The target is the ribosomal processing cysteine protease Prp from Negativicoccus succinicivorans.

Target sequence: MILVETQVTDGFCTGFSVNGHADYAEHGSDIVCAAVSAVTLTTAGGLKEVAKFRGHYETQSGMLTVQLTDAPDARSQLLIETMLNGLRQIQAQYPERLTIRERRR

Starting nanobody, numbered sequentially along the chain: QVQLVESGGGVVQPGRSLRLSCAASGFTSDNNAEGWYRQAPGKQRELVAYIISSLGTIRYADSVKGRFTISRDNSKNTMYLQMNSLKPEDTAVYYCARVDLDSDELYYWGQGTQVTVSS

Backbone model:
């Protein structure tokens, strides 16, 4: 089970975390883990390296954390909403493998 | 070439409504995020609301949720902000902005329109 959580502050997304087990014991789990990792790491790279949003970006085995310190703007929201759109499509195909939650603070 | 033009600002009493418009021209695709920002005197510019029409996504700052409504008329390439139950705290210069993934600039701003809410 992969858990994606978005952090919402004052109505806008300020970050997200991906917590999953990179369990390669089953072929189906490998495909979903790879798809989620590609979408979420590309989004983190887009935020950090292309759009230059400042924040905390941390990757470890089975975990990604993005916490933006710049104020929300349309660019960060487009990148994050595009990521969520892709993740929801993965979730629709593999509903027991991926959970997407919103955390308000 | 590419232009965003705001209109509809003005001076109103608290509790009244205004509708802002943002007419866009020169853009080549719908793969965009469009939004409204505001900047009050002495404060940083803040995102108020955005819409991503291709994804069906709309979000609002908590301070305006339930009072403001963002919408879009694709046939006119125009975005709107309906501002109801206006408060003195809503006094600011309002800017529309657009992220355009198909253009070299990626990010475009209007010139701004003043909204003043005073009794």
């Amino acid at each position: 089970m992969i858990l994606v959580e978005t952090q919402v502050t004052d109505g806008f997304c300020t970050g997200f975390s991906v917590n999953g087990h990179a369990d390669y014991a089953e072929h189906g789990s490998d495909i979903v883990c790879a798809a989620v990792s590609a979408v979420t790491l590309t989004t983190a790279g887009g935020l950090k390296e292309v759009a230059k949003f400042r924040g905390h970006y941390e990757t470890q085995s089975g975990m990604l954390t993005v916490q933006l310190t710049d104020a929300p703007d349309a660019r960060s929201q487009l990148l994050i909403e595009t990521m969520l759109n892709g993740l929801r499509q993965i979730q629709a195909q593999y509903p027991e493998r991926l959970t997407i939650r919103e955390r308000r603070r | 070439q590419v232009q965003l033009v705001e209109s509809g600002g003005g001076v109103v009493q608290p509790g009244r409504s205004l509708r802002l418009s943002c007419a866009a021209s020169g853009f080549t695709s719908d793969n965009n995020a469009e939004g409204w920002y505001r900047q009050a005197p002495g404060k940083q510019r803040e995102l108020v609301a955005y819409i991503i029409s291709s994804l069906g996504t709309i979000r609002y700052a908590d301070s305006v949720k339930g009072r403001f409504t963002i919408s879009r008329d694709n046939s006119k390439n125009t975005m709107y902000l309906q501002m109801n139950s206006l408060k003195p705290e809503d006094t600011a210069v309002y800017y529309c902005a657009r992220v355009d993934l198909d253009s070299d600039e990626l990010y475009y701003w209007g010139q701004g329109t003043q909204v003043t809410v005073s009794s």

All structures and outcomes here are computed predictions, and none has been checked by experiment.

## Mutant 1: A33→V

A33→V in CDR1 gives a predicted gain over the starting design. Alanine touches only target L78, while valine reaches A74 as well. The larger hydrophobic side chain probably fills the space against this helix better, although binder Y37 loses its packing with target D73, and binder V99 with A74. The mutation is carried forward.

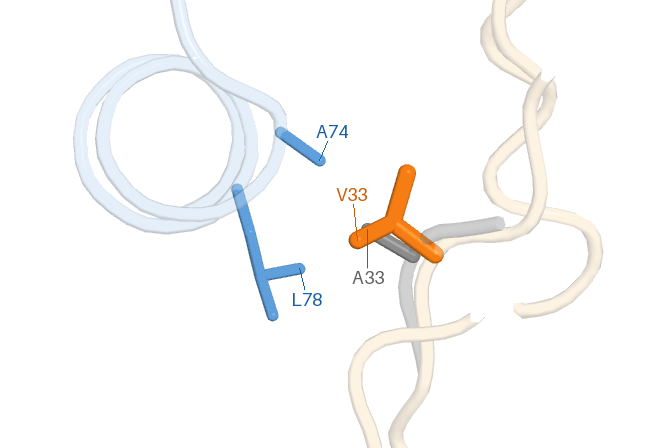
A33→V beside target A74 and L78, with the old side chain in gray, the new one in orange and target residues in blue. Only one of the repeated predictions is pictured each time, with dashes for its possible hydrogen bonds; the discussion ignores those that don't recur across predictions.

## Mutant 2: V99→A

V99→A in CDR3 leaves predicted binding unchanged from the best design so far. Alanine still lies against target R75, so that contact seems not to need valine's branches. Elsewhere, binder L101 gains target L79 and binder Y50 loses a hydrogen bond to target Q77. Valine stays.

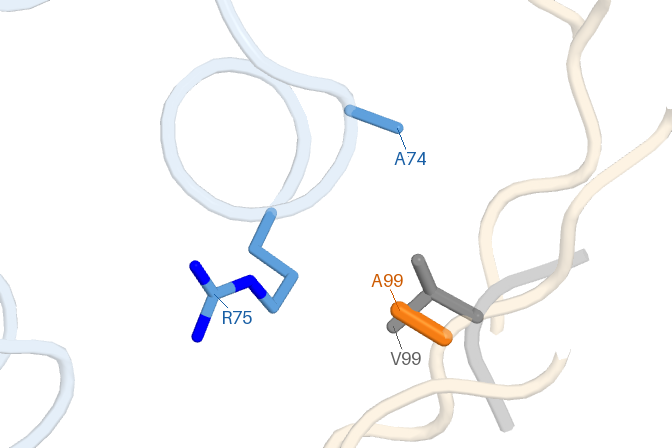
V99→A with target A74 and R75.

## Mutant 3: Y50→D

Y50→D in CDR2 is predicted to be severely damaging. Tyrosine rests against target F12, Q77 and E81 and hydrogen-bonds to the latter two. The mutant cannot be placed reliably, so its contacts are unknown, but a short acid would plausibly give up the ring's packing and repel E81.

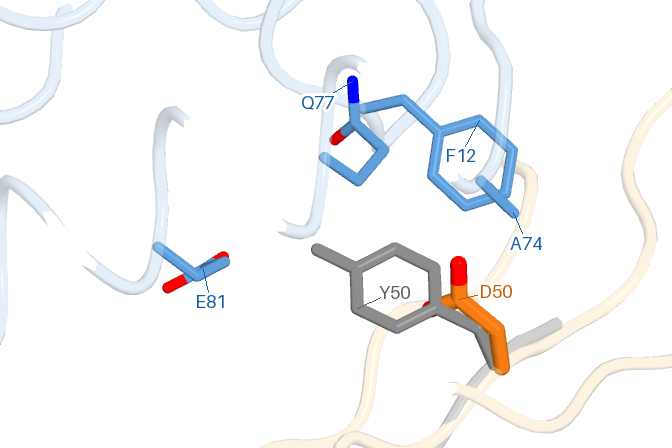
Y50→D laid onto the earlier design's pose, with target F12, A74, Q77 and E81.

## Mutant 4: E34→M

With E34→M in CDR1, predicted binding is reduced. Neither glutamate nor methionine makes a consistent contact with the target, so the interface does not explain the loss. Glutamate is retained.

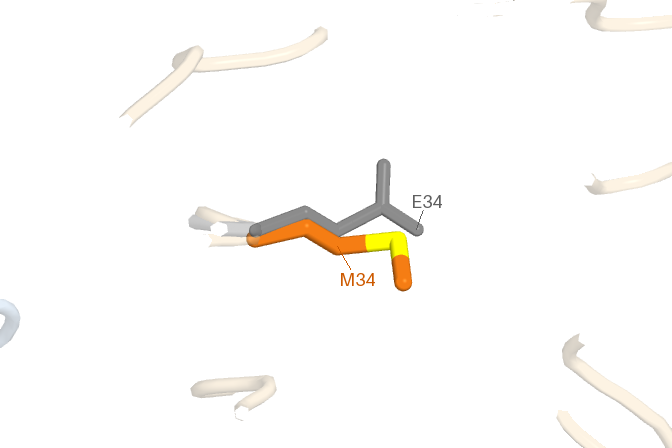
E34→M, with no target residue near enough to be drawn.

## Mutant 5: T57→Y

T57→Y in CDR2 brings a large predicted loss. Threonine sits against target E81, whereas the tyrosine mutant has no dependable pose. The ring may be too bulky for a place that suits a small side chain.

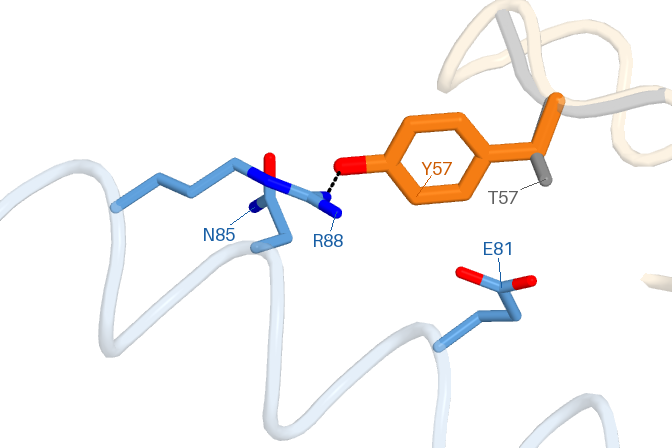
T57→Y with target E81, N85 and R88.

## Mutant 6: D104→P

D104→P in CDR3 is predicted to be advantageous. Aspartate has no stable target contact and proline only grazes target R75, so direct contact explains little. Proline may restrict the loop to a useful shape, or removing the charge may help. The mutation joins V33 in the best design so far.

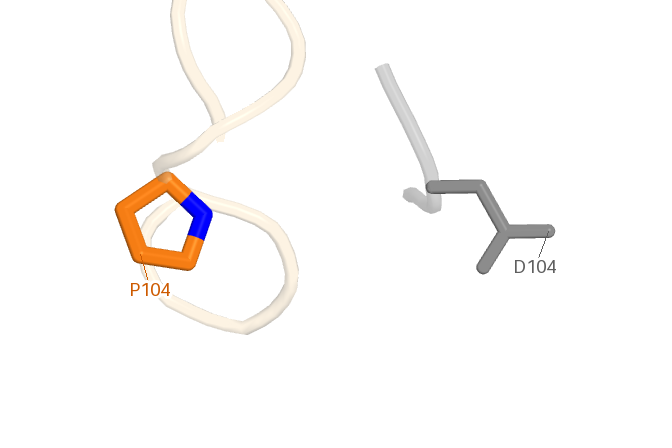
D104→P, with the old binder laid onto the new pose and no target residue close enough to draw.

## Mutant 7: Y50→L

The Y50→L mutant is predicted to bind worse. Leucine still meets target F12 and Q77, but it no longer reaches E81 and cannot make tyrosine's hydrogen bonds. Packing on target C13, P72 and D73 by other binder residues also disappears. Hydrophobic contact alone appears insufficient at this partly polar site.

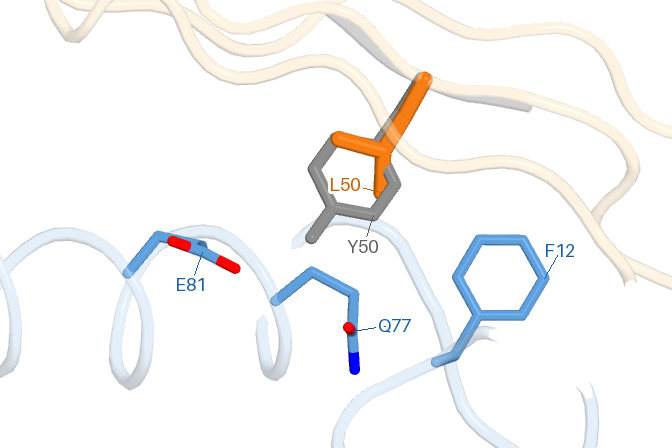
Y50→L with target F12, Q77 and E81.

## Mutant 8: Y107→L

Y107→L in CDR3 sharply reduces predicted binding. Tyrosine lies along target D73, A74 and R75, hydrogen-bonding to D73 and the backbone of A74. Leucine only brushes D73 and A74, and binder R59 loses contact with target C13. A purely nonpolar side chain is probably a poor match for this charged end of the helix.

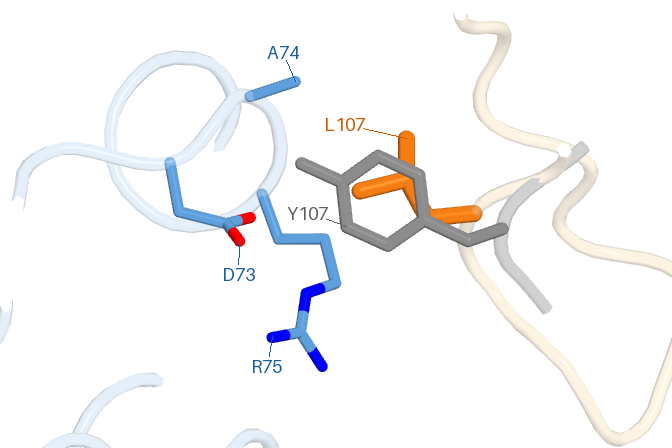
Y107→L with target D73, A74 and R75.

## Mutant 9: R59→E

R59→E in CDR2 is predicted to be highly damaging. Arginine forms salt bridges with target E81 and E102 and leans on F12 and C13. Glutamate loses all of these and puts a negative charge near E81. The likely cause is the switch from attraction to repulsion at an acidic patch, compounded by the lost packing.

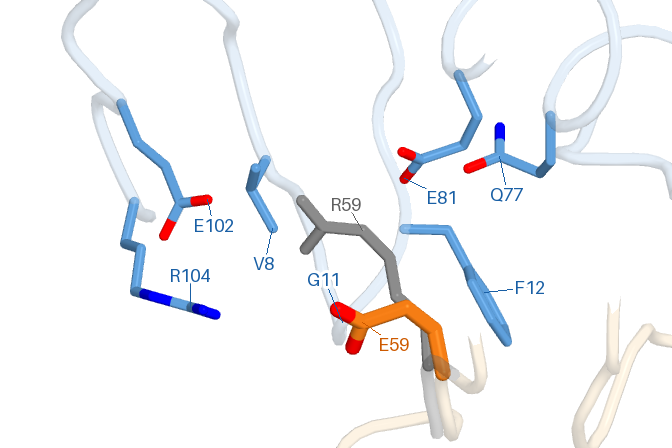
R59→E among target residues including F12, E81, E102 and R104.

## Mutant 10: L101→V

L101→V in CDR3 is predicted to be tolerated. Both side chains touch target L78, which suggests that a smaller hydrophobic residue can do the same job. A salt bridge appears between binder D62 and target R104, but with no overall predicted gain, leucine stays.

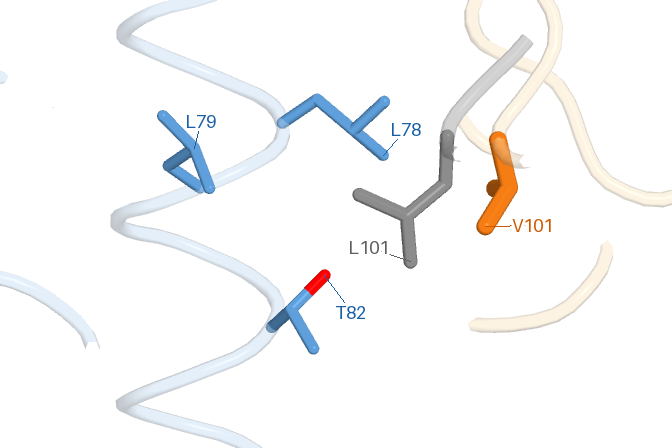
L101→V with target L78, L79 and T82.

## Mutant 11: P104→L

After P104→L, predicted binding is essentially unchanged. Leucine trades proline's glancing contact with target R75 for packing against L79. Binder Y37 gains a hydrogen bond to target D73, while binder R59 loses target C13. Since leucine does about as well, proline's advantage over aspartate may owe more to charge removal than to rigidity. Proline is kept.

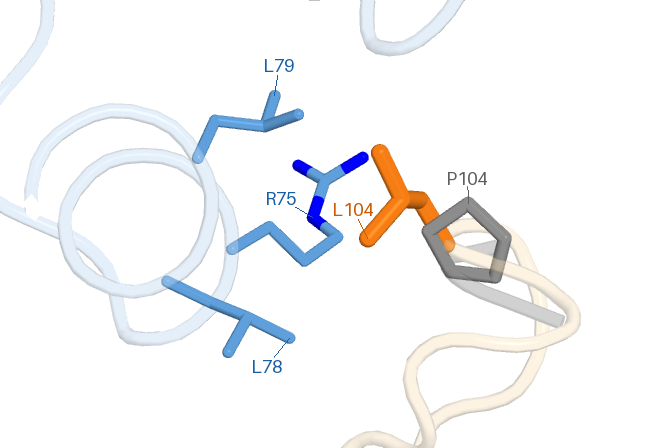
P104→L with target R75, L78 and L79.

## Mutant 12: I52→L

I52→L in CDR2 produces a predicted loss. Isoleucine fits against target L78 and E81, which leucine hardly reaches. Binder Y50 and L55 also lose their packing with E81, and Y50 its hydrogen bond to target Q77. The two side chains are the same size, so shape seems to matter here.

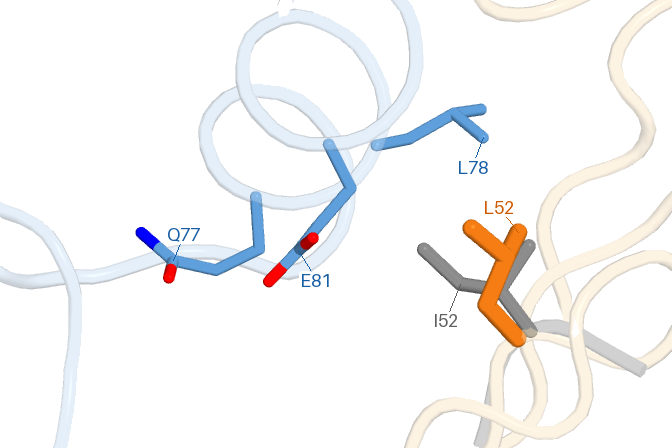
I52→L with target Q77, L78 and E81.

## Mutant 13: Y50→K

With Y50→K, the nanobody is predicted to bind far worse. No trustworthy pose emerges to compare with tyrosine's contacts at target F12, Q77 and E81. Lysine could in principle pair with E81, but a flexible charged chain apparently cannot replace a flat ring bearing a hydroxyl.

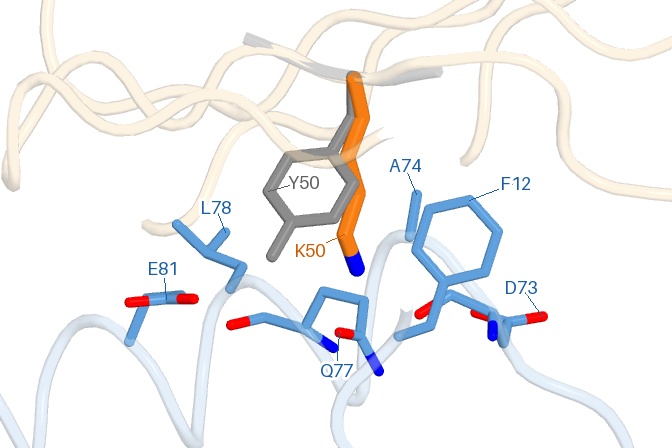
Y50→K laid onto the earlier design's pose, with target residues including F12, Q77 and E81.

## Mutant 14: Y107→F

Y107→F leads to a large predicted loss. Phenylalanine remains against target D73 and R75, but the hydrogen bonds to D73 and the A74 backbone are gone, as is the packing on A74. As with leucine, the trouble may be a side chain with no polar group sitting beside polar target atoms.

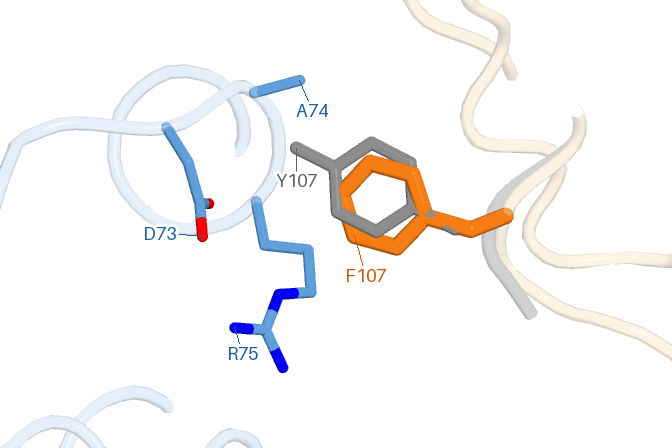
Y107→F with target D73, A74 and R75.

## Mutant 15: T57→Y

T57→Y, now made in the design carrying P104, again greatly reduces predicted binding. Tyrosine gives up threonine's contact with target E81 and only skims N85. Binder Y50 and I52 also stop packing against E81, and Y50 loses its hydrogen bond to target Q77. This supports the idea that bulk here disturbs the neighboring CDR2 contacts.

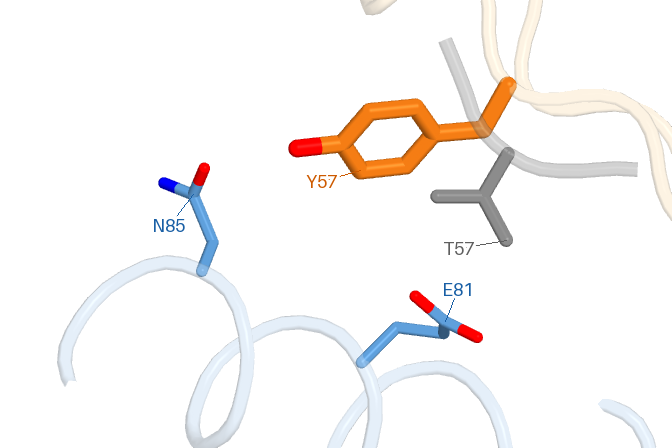
T57→Y with target E81 and N85.

## Mutant 16: T57→N

T57→N is predicted to be damaging, though less so than tyrosine. Asparagine keeps the contact with target E81 and adds a hydrogen bond to it, but binder L55 loses its own contact with E81. Threonine's compact fit among its neighbors may be worth more than the added bond.

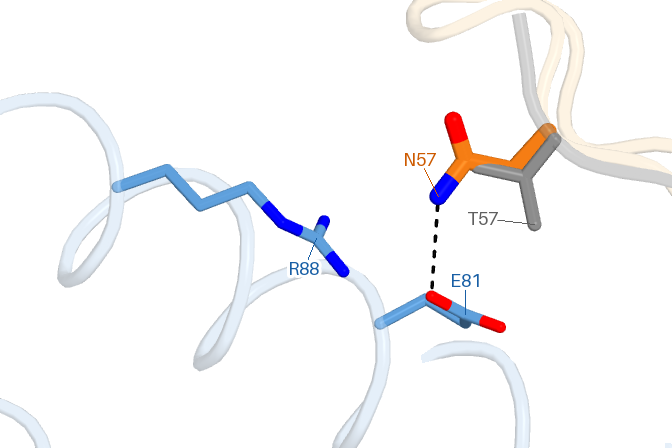
T57→N with target E81 and R88.

## Mutant 17: Y107→Q

Y107→Q improves predicted binding. Glutamine touches only target R75 and makes neither of tyrosine's hydrogen bonds, so those bonds are not essential. Elsewhere, binder Y37 gains packing with target D73, and binder V99 with target A74 and L78, while contacts with target P72 and C13 lapse. A flexible polar side chain may let these neighbors settle onto the helix while suiting the charged surroundings better than leucine or phenylalanine. The mutation is carried forward with V33 and P104.

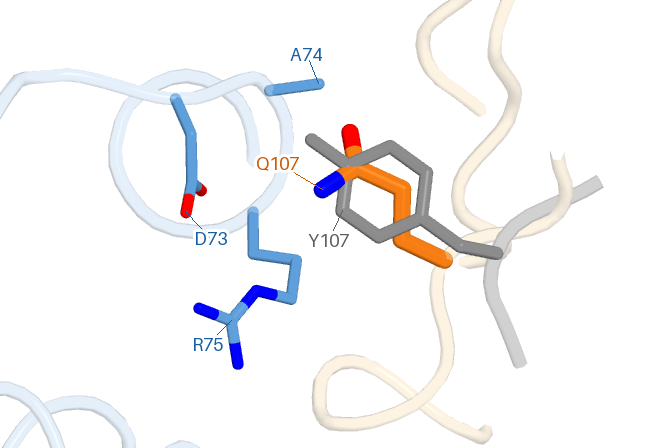
Y107→Q with target D73, A74 and R75.

## Mutant 18: I52→V

The I52→V mutant is predicted to bind worse than the best design so far. Valine keeps target E81 but misses L78, and binder L55 and T57 both lose contact with E81. Taken with the leucine result, this suggests that the site needs both isoleucine's reach and its branch close to the backbone.

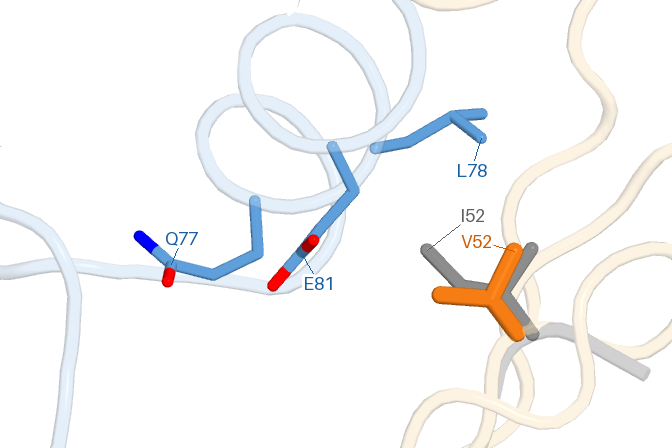
I52→V with target Q77, L78 and E81.

## Mutant 19: Y50→F

Y50→F results in a predicted loss. The ring still lies against target F12, Q77 and E81, but the hydrogen bonds to Q77 and E81 go with the hydroxyl. In CDR3, V99 loses target L78 and P104 loses target L79. Because the ring's own contacts survive, the hydroxyl itself probably matters.

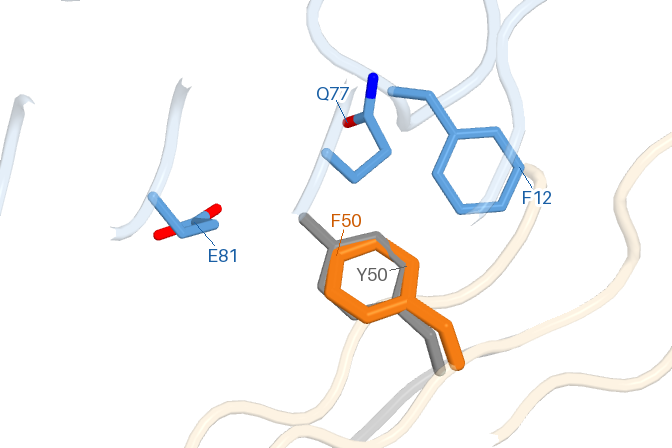
Y50→F with target F12, Q77 and E81.

## The resulting design

The best design overall is A33→V/D104→P/Y107→Q. It is predicted to bind far better than the starting nanobody, and its interface is modelled with confidence.

Final sequence: QVQLVESGGGVVQPGRSLRLSCAASGFTSDNNVEGWYRQAPGKQRELVAYIISSLGTIRYADSVKGRFTISRDNSKNTMYLQMNSLKPEDTAVYYCARVDLDSPELQYWGQGTQVTVSS

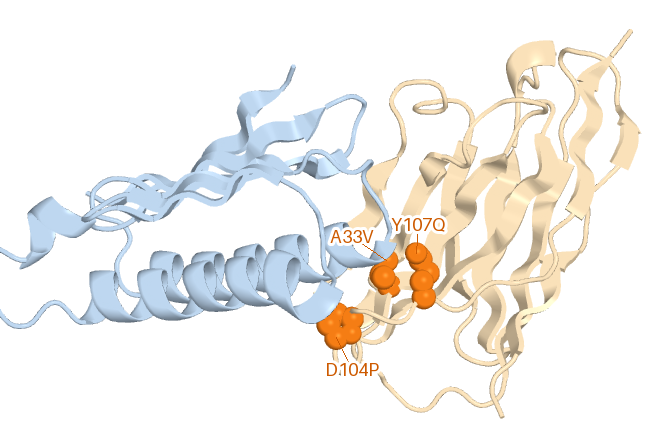
The final complex, with the target in pale blue, the binder in pale orange and the side chains of A33→V/D104→P/Y107→Q as orange spheres.

## What Prp wants from a binder

The predictions favor a CDR2 closely fitted around target F12, Q77, L78 and E81. Binder Y50 supplies a ring and a hydrogen-bonding hydroxyl, I52 spans L78 and E81, T57 stays compact, and R59 pairs with target E81 and E102. Every replacement tried at these positions is a predicted loss. Framework residues Y37, L47, A61 and D62 also contact the target, but their importance is untested.

Along target A74, L78 and L79, the predictions favor modest hydrophobic side chains. Valine does better than alanine at binder position 33, and positions 99 and 101 tolerate slightly smaller residues. At position 104, proline or leucine is preferable to aspartate, and the final proline rests on target V50 and L79. Position 107, beside target D73 and R75, does best with a neutral polar group, with glutamine ahead of tyrosine.

The changes predicted to cost most, and so the ones to avoid, are a charge at binder position 50, a bulky ring at 57, an acid at 59 and a purely hydrophobic side chain at 107.